User: The target is a WH1 domain-containing protein from Strongyloidea.

Target sequence: MAAAAAEVMIYNENRKQWQAPAGCEGKISSIQVLHNAIRQTFRIIAIREQDGAWVLNCNIHHKLKYHTATPTFHQWRDEQRQVYGLNFSSEKEARDFVSAVGQAIDYLNHQFVHGGEYQVPNGEAFYVLSFL

Starting binder sequence: DEDEKIAEEFVELLKQGKYEDAVKLAKTAPNKARMIQALLKAFARFIESKGKSPEDFEKELSELIENTKPEEGESFLDAIVKFLIKFYKKKLQ

The two are predicted to dock like this:
């Protein structure tokens, strides 16, 4: 999957409310799972389409709990306990995106248990911005 | 596609030493996330066309991505454009 379109949301624990990051209210971001093939790490990133701002850069840890609260709204908590939400424009893109996250988590859990024998498919050509 | 055309022109401007023009060109794109992808693709093709290994490019790009934080003010497009120009001058010029 090249990218999914979604609004990025952050959960404000003090107010018990979802809110957009600064400058993101009503704005669409491009959401991807990035595979760093050199370090064998995965990240969820969001880049605001209108100006290219980097809105989200979250490491995917093997214990990440990614919740599909609705068909178009997904959420998770980072290692600093910040809760993020993605409000996808399309159910298909949401399903494709959670599949990519799941593949990343499966790879990381397999590597954690078996010492890295599992190989994640990526393109043979050089690209840092690859997805599962 | 217009993003790919702009990205190829970006590379041509680097070859001509017209770095400020290249920066301005990249910022004309209406979807900056797609422009980032187009720029990275065009630059990777350029490295391959020179017969060079992409390993240094991959390593340095990965470090940029891992060190970029959402709240630091510079757009990712700006960071990528600056990185590509710096890499070109250092490794490909």
């Amino acid at each position: 999957m090249a990218a999914a379109a979604a609004e990025v949301m952050i959960y404000n624990e003090n107010r018990k409310q979802w809110q957009a990051p600064a400058g993101c209210e009503g704005k669409i971001s491009s959401i991807q799972v990035l595979h760093n093939a050199i370090r064998q790490t995965f990240r969820i990133i969001a880049i605001r389409e209108q100006d290219g701002a980097w809105v989200l850069n979250c490491n995917i840890h093997h214990k990440l709990k990614y919740h599909t609260a609705t068909p178009t709204f997904h959420q998770w908590r980072d290692e600093q306990r910040q809760v993020y939400g993605l409000n996808f424009s399309s159910e298909k893109e949401a399903r494709d995106f959670v599949s990519a996250v799941g593949q990343a988590i499966d790879y990381l859990n397999h590597q954690f248990v078996h010492g890295g024998e599992y190989q994640v498919p990526n393109g043979e050509a050089f690209y840092v911005l690859s997805f599962l | 596609d217009e993003d790919e055309k702009i990205a190829e022109e970006f590379v041509e401007l680097l070859k001509q030493g017209k770095y400020e023009d290249a920066v301005k060109l990249a910022k004309t794109a209406p979807n900056k996330a797609r422009m980032i992808q187009a720029l990275l693709k065009a630059f990777a093709r350029f490295i391959e066309s020179k017969g060079k290994s992409p390993e240094d490019f991959e390593k340095e790009l990965s470090e940029l991505i891992e060190n970029t934080k959402p709240e630091e003010g510079e757009s990712f497009l700006d960071a990528i454009v600056k990185f590509l120009i710096k890499f070109y001058k250092k490794k490909l010029q």

Advisor: Every structure and every effect on binding discussed here is predicted by computation, not measured.

User: What happens with N31→T and P54→R in the binder?

Advisor: Predicted binding is reduced. In the parent sequence, loop residue N31 rests against the target's E49, while P54 in helix 4 has no consistent contact. The design cannot be placed reliably on the target, so its contacts are unknown and neither substitution can be singled out. Both are dropped.

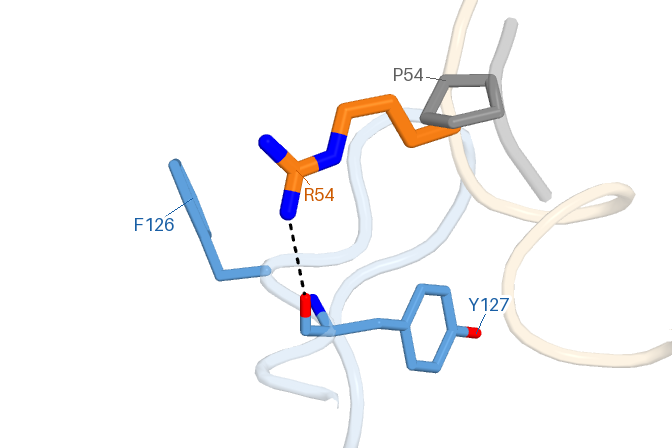
P54→R near the target's F126 and Y127, with the old side chain in gray, the new one in orange and target residues in blue. Here and below, any dashes link polar atoms that lie close in one sampled model; a bond that most other predictions lack is treated as absent in the text.

User: What about K32→R with E58→S?

Advisor: This design scores far below the parent sequence and is discarded. K32 in helix 3 shares a backbone hydrogen bond with the target's E49 and lies against its D51 and G52. E58 in helix 4 touches the target's I38 and F126. Arginine keeps the charge but has a broader tip, and serine is shorter and neutral. With no trustworthy model of the complex, either could be responsible.

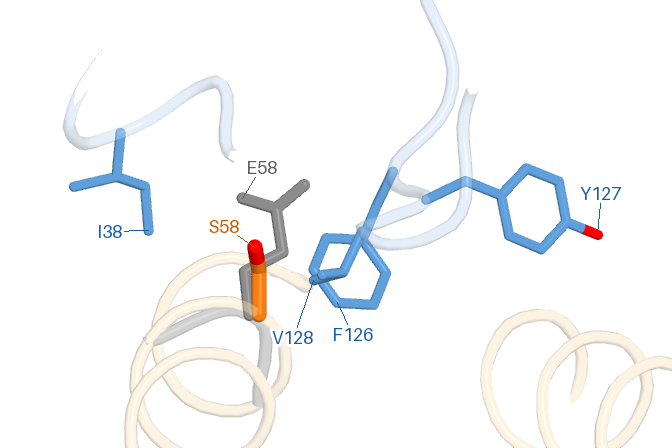
E58→S laid onto the earlier design's pose, with the target's I38, F126, Y127 and V128.

User: And L77→F?

Advisor: The modelled interface improves. L77 in helix 5 only grazes the target's G52, whereas phenylalanine settles against it and forms a backbone hydrogen bond to it. Glycine has no side chain, so its exposed backbone may suit a flat ring. The binder's E58 also gains contact with the target's Y127. This design becomes the parent sequence.

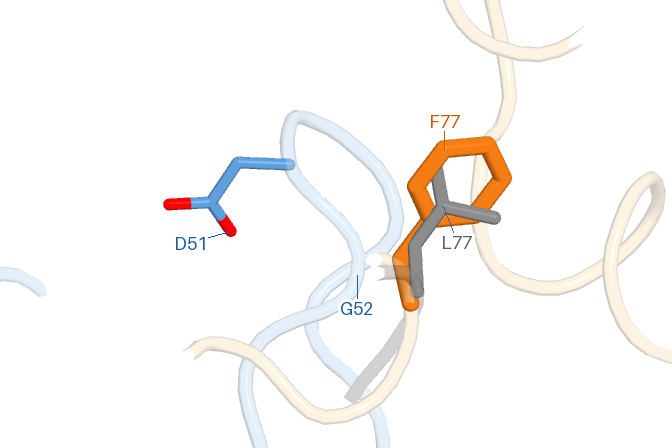
L77→F beside the target's D51 and G52.

User: How does K41→E fare?

Advisor: Predicted binding is unchanged. In the current parent sequence, this helix 3 position holds no lasting contact with the target, and glutamate makes none either, which probably explains why reversing the charge matters so little. The binder's E58 loses touch with the target's Y127 at no evident cost. K41 stays.

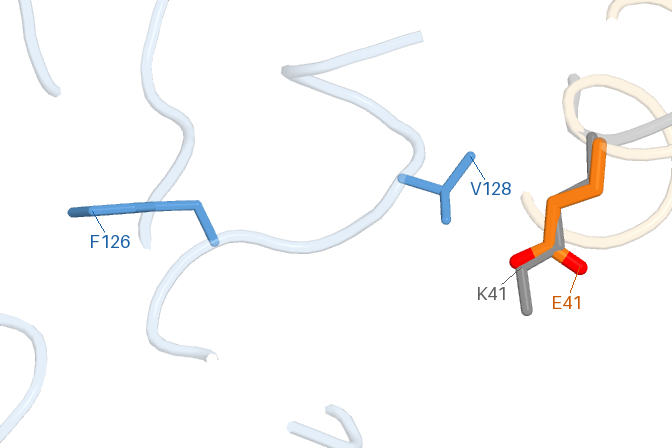
K41→E with the target's F126 and V128.

User: What does E48→K do?

Advisor: It scores level with the parent sequence. Neither side chain at this helix 3 position engages the target consistently, so the new positive charge has no apparent partner. Elsewhere, the binder's K59 comes to rest on the target's I38, but the substitution is not kept.

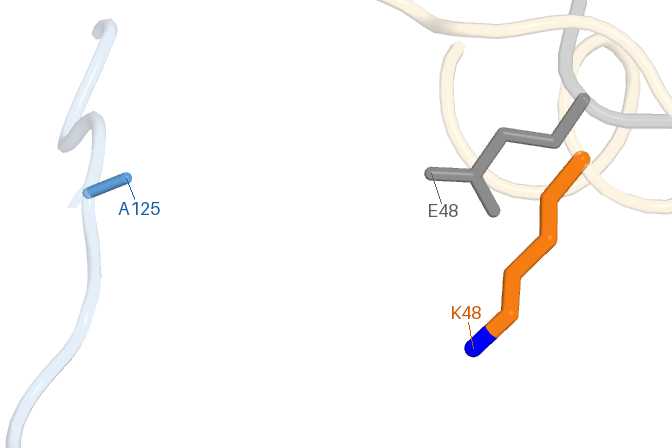
E48→K with the target's A125.

User: And F76→M?

Advisor: Predicted affinity is about the same. F76 in helix 5 lies on the target's I47 and W54 and hydrogen-bonds through its backbone to G52. Methionine preserves all of this, suggesting that the patch needs hydrophobic bulk more than an aromatic ring. The binder's L61 gains the target's L129, while its E58 loses the target's Y127. The parent sequence keeps F76.

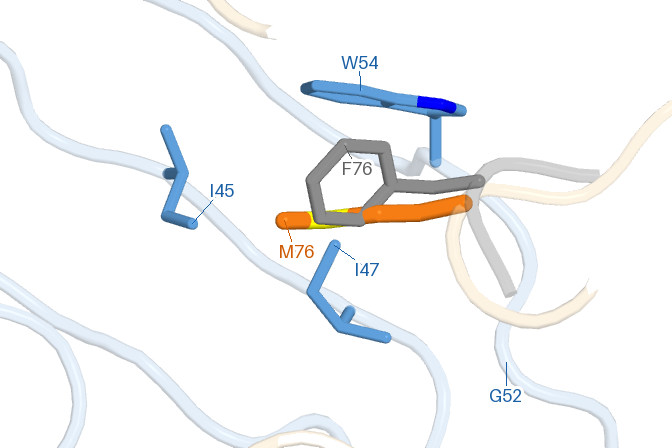
F76→M among the target's I45, I47, G52 and W54.

User: What comes of K41→W?

Advisor: There is no real change in predicted binding. Despite its large surface, tryptophan finds no stable hold on the target, just like lysine and glutamate here. The binder's L61 again picks up the target's L129 without visible benefit, and K41 remains.

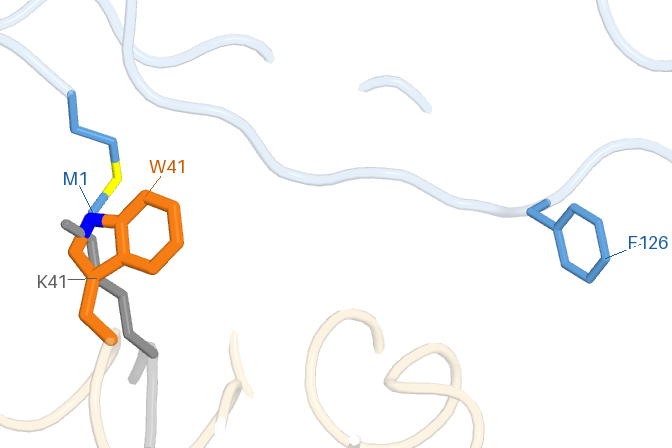
K41→W with the target's M1 and F126.

User: How about P54→L together with E55→D?

Advisor: The design scores on a par with the parent sequence. Both positions are in helix 4. P54 now touches the target's Y127, a contact that leucine gives up, and neither acid at position 55 makes a regular contact. The hold on the target's Y127 therefore seems dispensable. Neither substitution is carried forward.

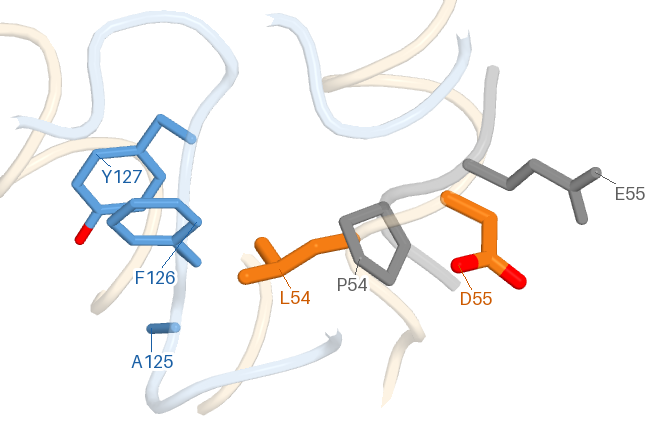
P54→L and E55→D with the target's A125, F126 and Y127.

User: What is the effect of E66→D with S75→Y?

Advisor: This design is predicted to bind more tightly. E66 in helix 4 hydrogen-bonds to the target's N36 and forms a salt bridge with its R39. The shorter aspartate keeps the hydrogen bond but pairs with the target's R43 instead. Loop residue S75 merely brushes the target's D51, G52 and A53, while tyrosine's larger surface packs against D51 and A53. The binder's K59 also gains the target's I38, and its L61 and I65 gain the target's L129. The credit cannot be divided from this design alone, and both substitutions enter the parent sequence.

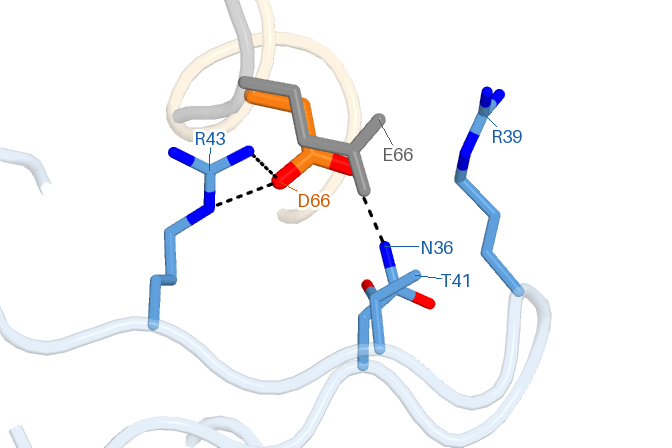
E66→D among the target's N36, R39, T41 and R43.

User: And K32→N with L61→V?

Advisor: Predicted affinity is far lower. In the parent sequence, K32 runs along the target's E49, D51 and G52, and L61 in helix 4 touches the target's L129. Asparagine removes a positive charge beside an acidic loop, and valine shortens a hydrophobic side chain. Either could hurt, but the modelled complex is too uncertain to tell. The pair is dropped.

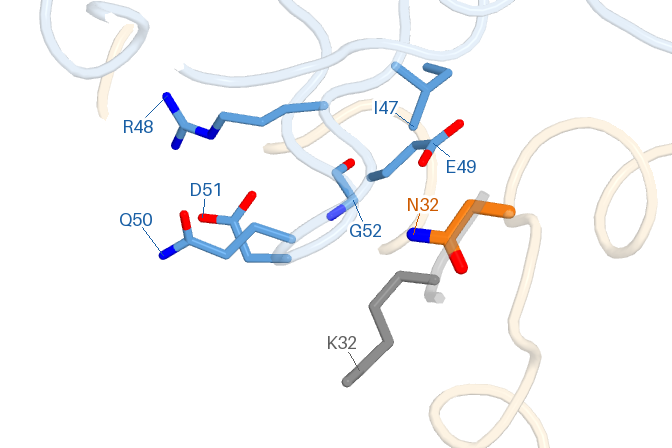
K32→N beside the target's I47, R48, E49, Q50, D51 and G52.

User: What do N31→D and F76→Y give?

Advisor: The modelled interface deteriorates sharply, and no dependable binding arrangement emerges. Aspartate puts a negative charge where N31 meets the target's E49. Tyrosine adds a polar hydroxyl where F76 meets the target's hydrophobic I47 and W54. Both are plausible liabilities that this design cannot separate, and neither is retained.

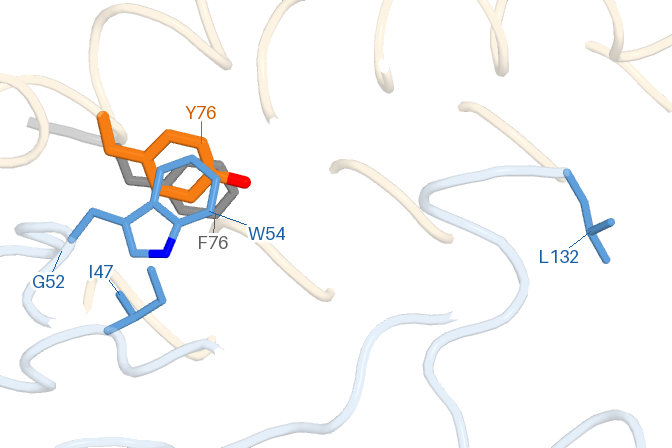
F76→Y with the target's I47, G52, W54 and L132.

User: What about S62→G?

Advisor: Predicted binding holds steady. S62 in helix 4 only skims the target's N36, V128 and L129, and glycine keeps just the faint contact with N36. The serine side chain appears to contribute little, but removing it gains nothing, so it stays.

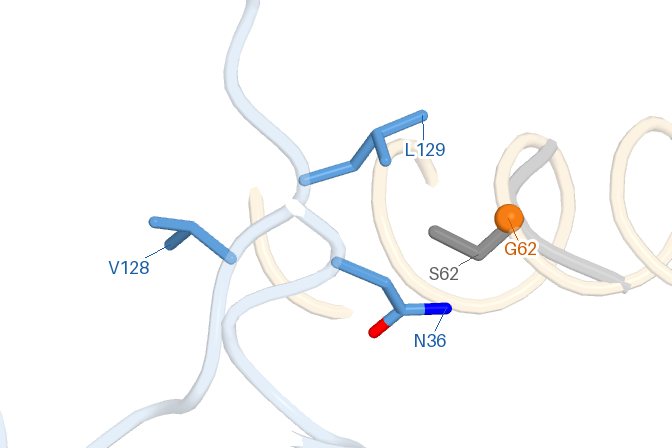
S62→G with the target's N36, V128 and L129.

User: And E63→D?

Advisor: It scores about the same as the parent sequence. Neither acid at this helix 4 position has a settled partner on the target. The binder's L61 and I65 lose contact with the target's L129, apparently without consequence. E63 is kept.

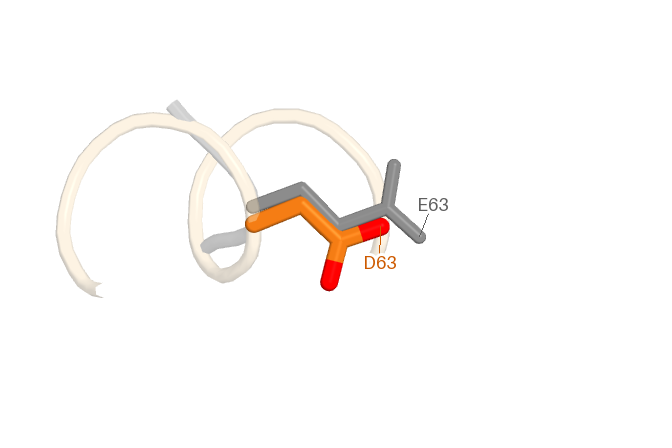
E63→D, with no target residue close enough to be drawn.

User: How do I36→E and E58→R turn out?

Advisor: The design is predicted to bind much more weakly. I36 in helix 3 lightly touches the target's I47, and E58 now just reaches the target's L129. Such slight contacts do not explain so large a loss, and the design has no reliable pose to inspect. A charge in place of isoleucine might disturb the binder's own packing, but the reversal at position 58 could also matter. Both are discarded.

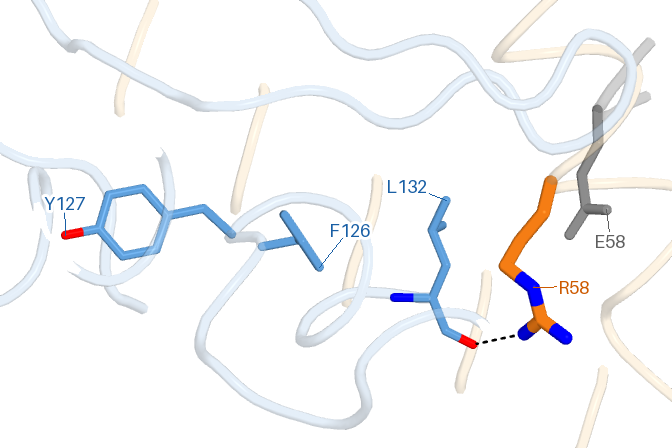
E58→R with the target's F126, Y127 and L132.

User: What does Y75→Q do?

Advisor: Predicted binding is reduced. Tyrosine covers the target's D51 and A53, while glutamine reaches only A53, which suggests that the broad ring fits this loop better than a slim polar chain. The binder's S62 gains a hydrogen bond to the target's N36, but its K59 loses the target's I38. Y75 stays.

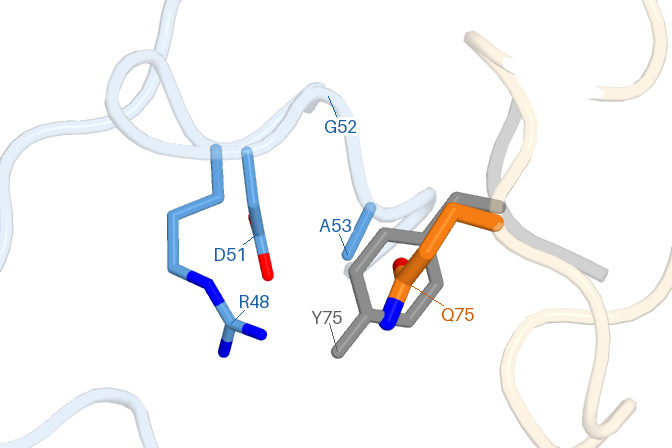
Y75→Q beside the target's R48, D51, G52 and A53.

User: And N31→D by itself?

Advisor: It scores far below the parent sequence. Aspartate still lies against the target's E49, as asparagine does, but now brings like charges together. Since the shapes are nearly identical, repulsion is the likely cause. The binder's I65 also loses the target's L129. This substitution could account for the earlier loss alongside F76→Y, leaving that tyrosine's own effect unknown. N31 is retained.

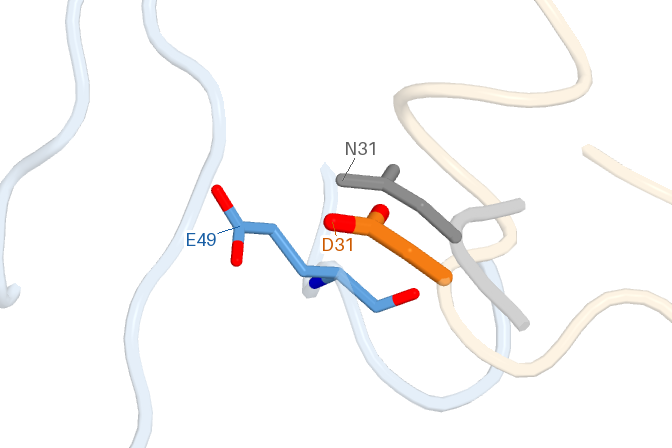
N31→D next to the target's E49.

User: What happens with F57→I?

Advisor: Predicted affinity is higher. Neither residue at this helix 4 position holds a contact with the target, so the effect is probably indirect, perhaps a shift in how the helix sits. The binder's E63 gains a salt bridge with the target's R39, while its L61 and I65 let go of the target's L129. This design becomes the parent sequence.

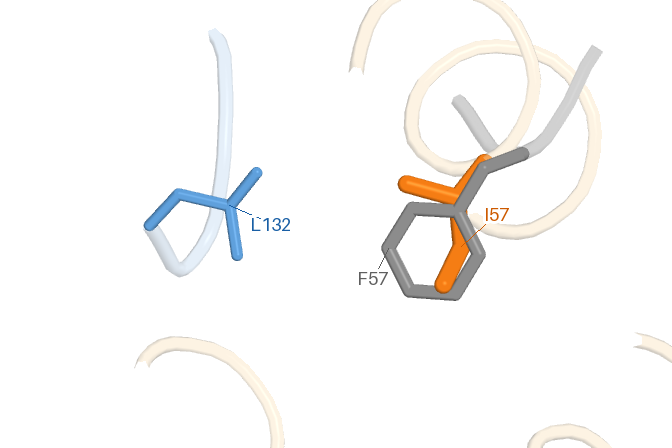
F57→I with the target's L132.

User: How about E74→Y with Y75→S?

Advisor: The modelled interface deteriorates. Loop residue E74 has no regular contact, and tyrosine there packs against the target's W54 and forms a backbone hydrogen bond with it. However, serine at 75 scarcely meets the target's D51, G52 and A53, all of which Y75 covers in the parent sequence. The binder's E58 gains the target's F126, but its E63 loses the salt bridge to the target's R39. Losing Y75 is a plausible cause, given the result with glutamine, though it is not isolated here. Neither substitution is kept.

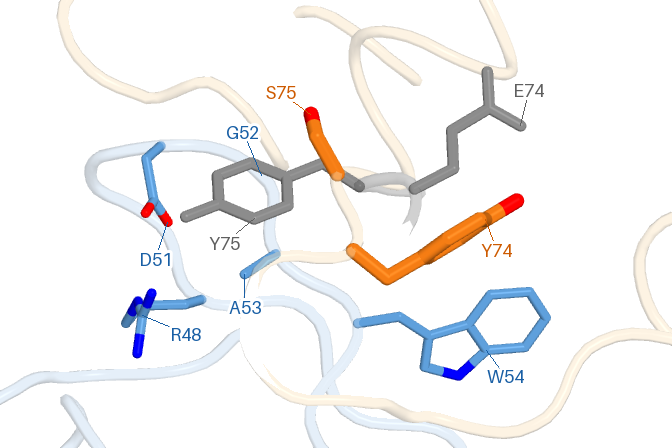
E74→Y and Y75→S with the target's R48, D51, G52, A53 and W54.

User: And D66→Q?

Advisor: The design is predicted to bind more weakly. In the current parent sequence, D66 hydrogen-bonds to the target's N36 and forms salt bridges with both R39 and R43. Glutamine hydrogen-bonds to N36 and R43 and touches R39, but being neutral it makes no salt bridge, so this basic patch seems to prefer an acid. The binder's L61 also loses the target's F131. D66 stays.

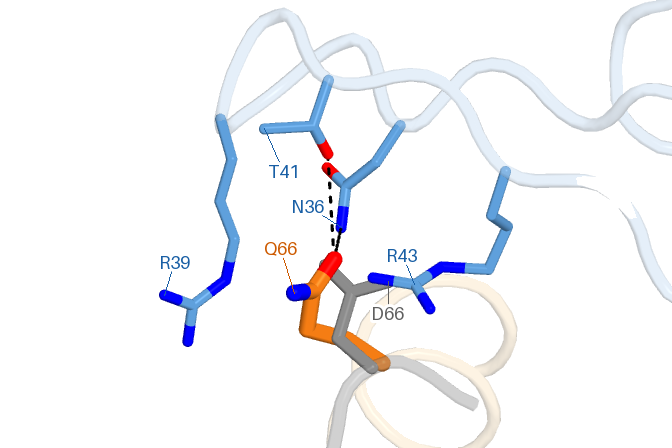
D66→Q among the target's N36, R39, T41 and R43.

User: Which design is best overall?

Advisor: The one carrying L77→F, E66→D, S75→Y and F57→I. It scores far above the starting binder, and its interface is predicted with confidence.

Final binder sequence: DEDEKIAEEFVELLKQGKYEDAVKLAKTAPNKARMIQALLKAFARFIESKGKSPEDIEKELSELIDNTKPEEGEYFFDAIVKFLIKFYKKKLQ

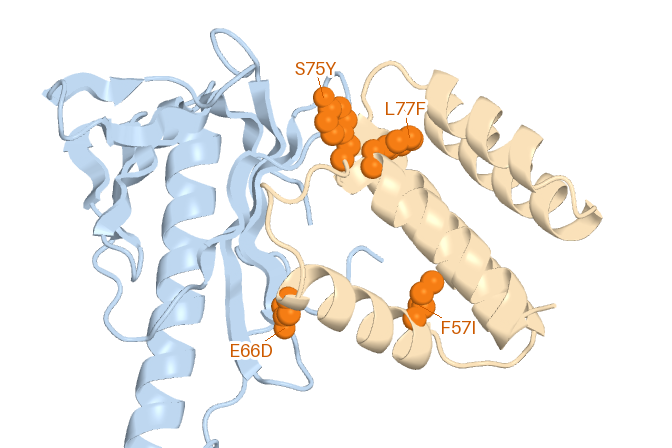
The whole final complex, with the target in pale blue, the binder in pale orange and side chains that differ from the start as orange spheres.

User: What does this target want from a binder?

Advisor: The predictions favor close cover of the target's loop from E49 to A53. The binder's N31, K32 and A33 meet one end, while Y75 and F77 line the other, where aromatic side chains do best among those tried. Backbone hydrogen bonds tie the binder's K32 to the target's E49, and its F76 and F77 to the target's G52.

The target's L34, I47 and W54 call for hydrophobic partners, supplied by the binder's I65 and F76, with methionine serving equally at 76. The binder's P70 also rests on the target's W54, and its I65 and T68 hydrogen-bond to the target's N57 through backbone atoms. At the target's R39 and R43, the models favor acids: D66 pairs with both, and E63 joins it at R39. Isoleucine is preferred to phenylalanine at binder position 57, probably indirectly.

Contacts with the target's C-terminal tail shift between designs and seem less decisive, and binder positions 41, 48, 54, 55 and 62 tolerate the substitutions that were tried without any predicted loss, apart from the unresolved P54→R. The predictions argue against a negative charge at binder position 31, a neutral amide at 66 and giving up the ring at 75. Substitutions at 32, 36, 58 and 61 call for caution, although their large predicted losses arise only in pairs.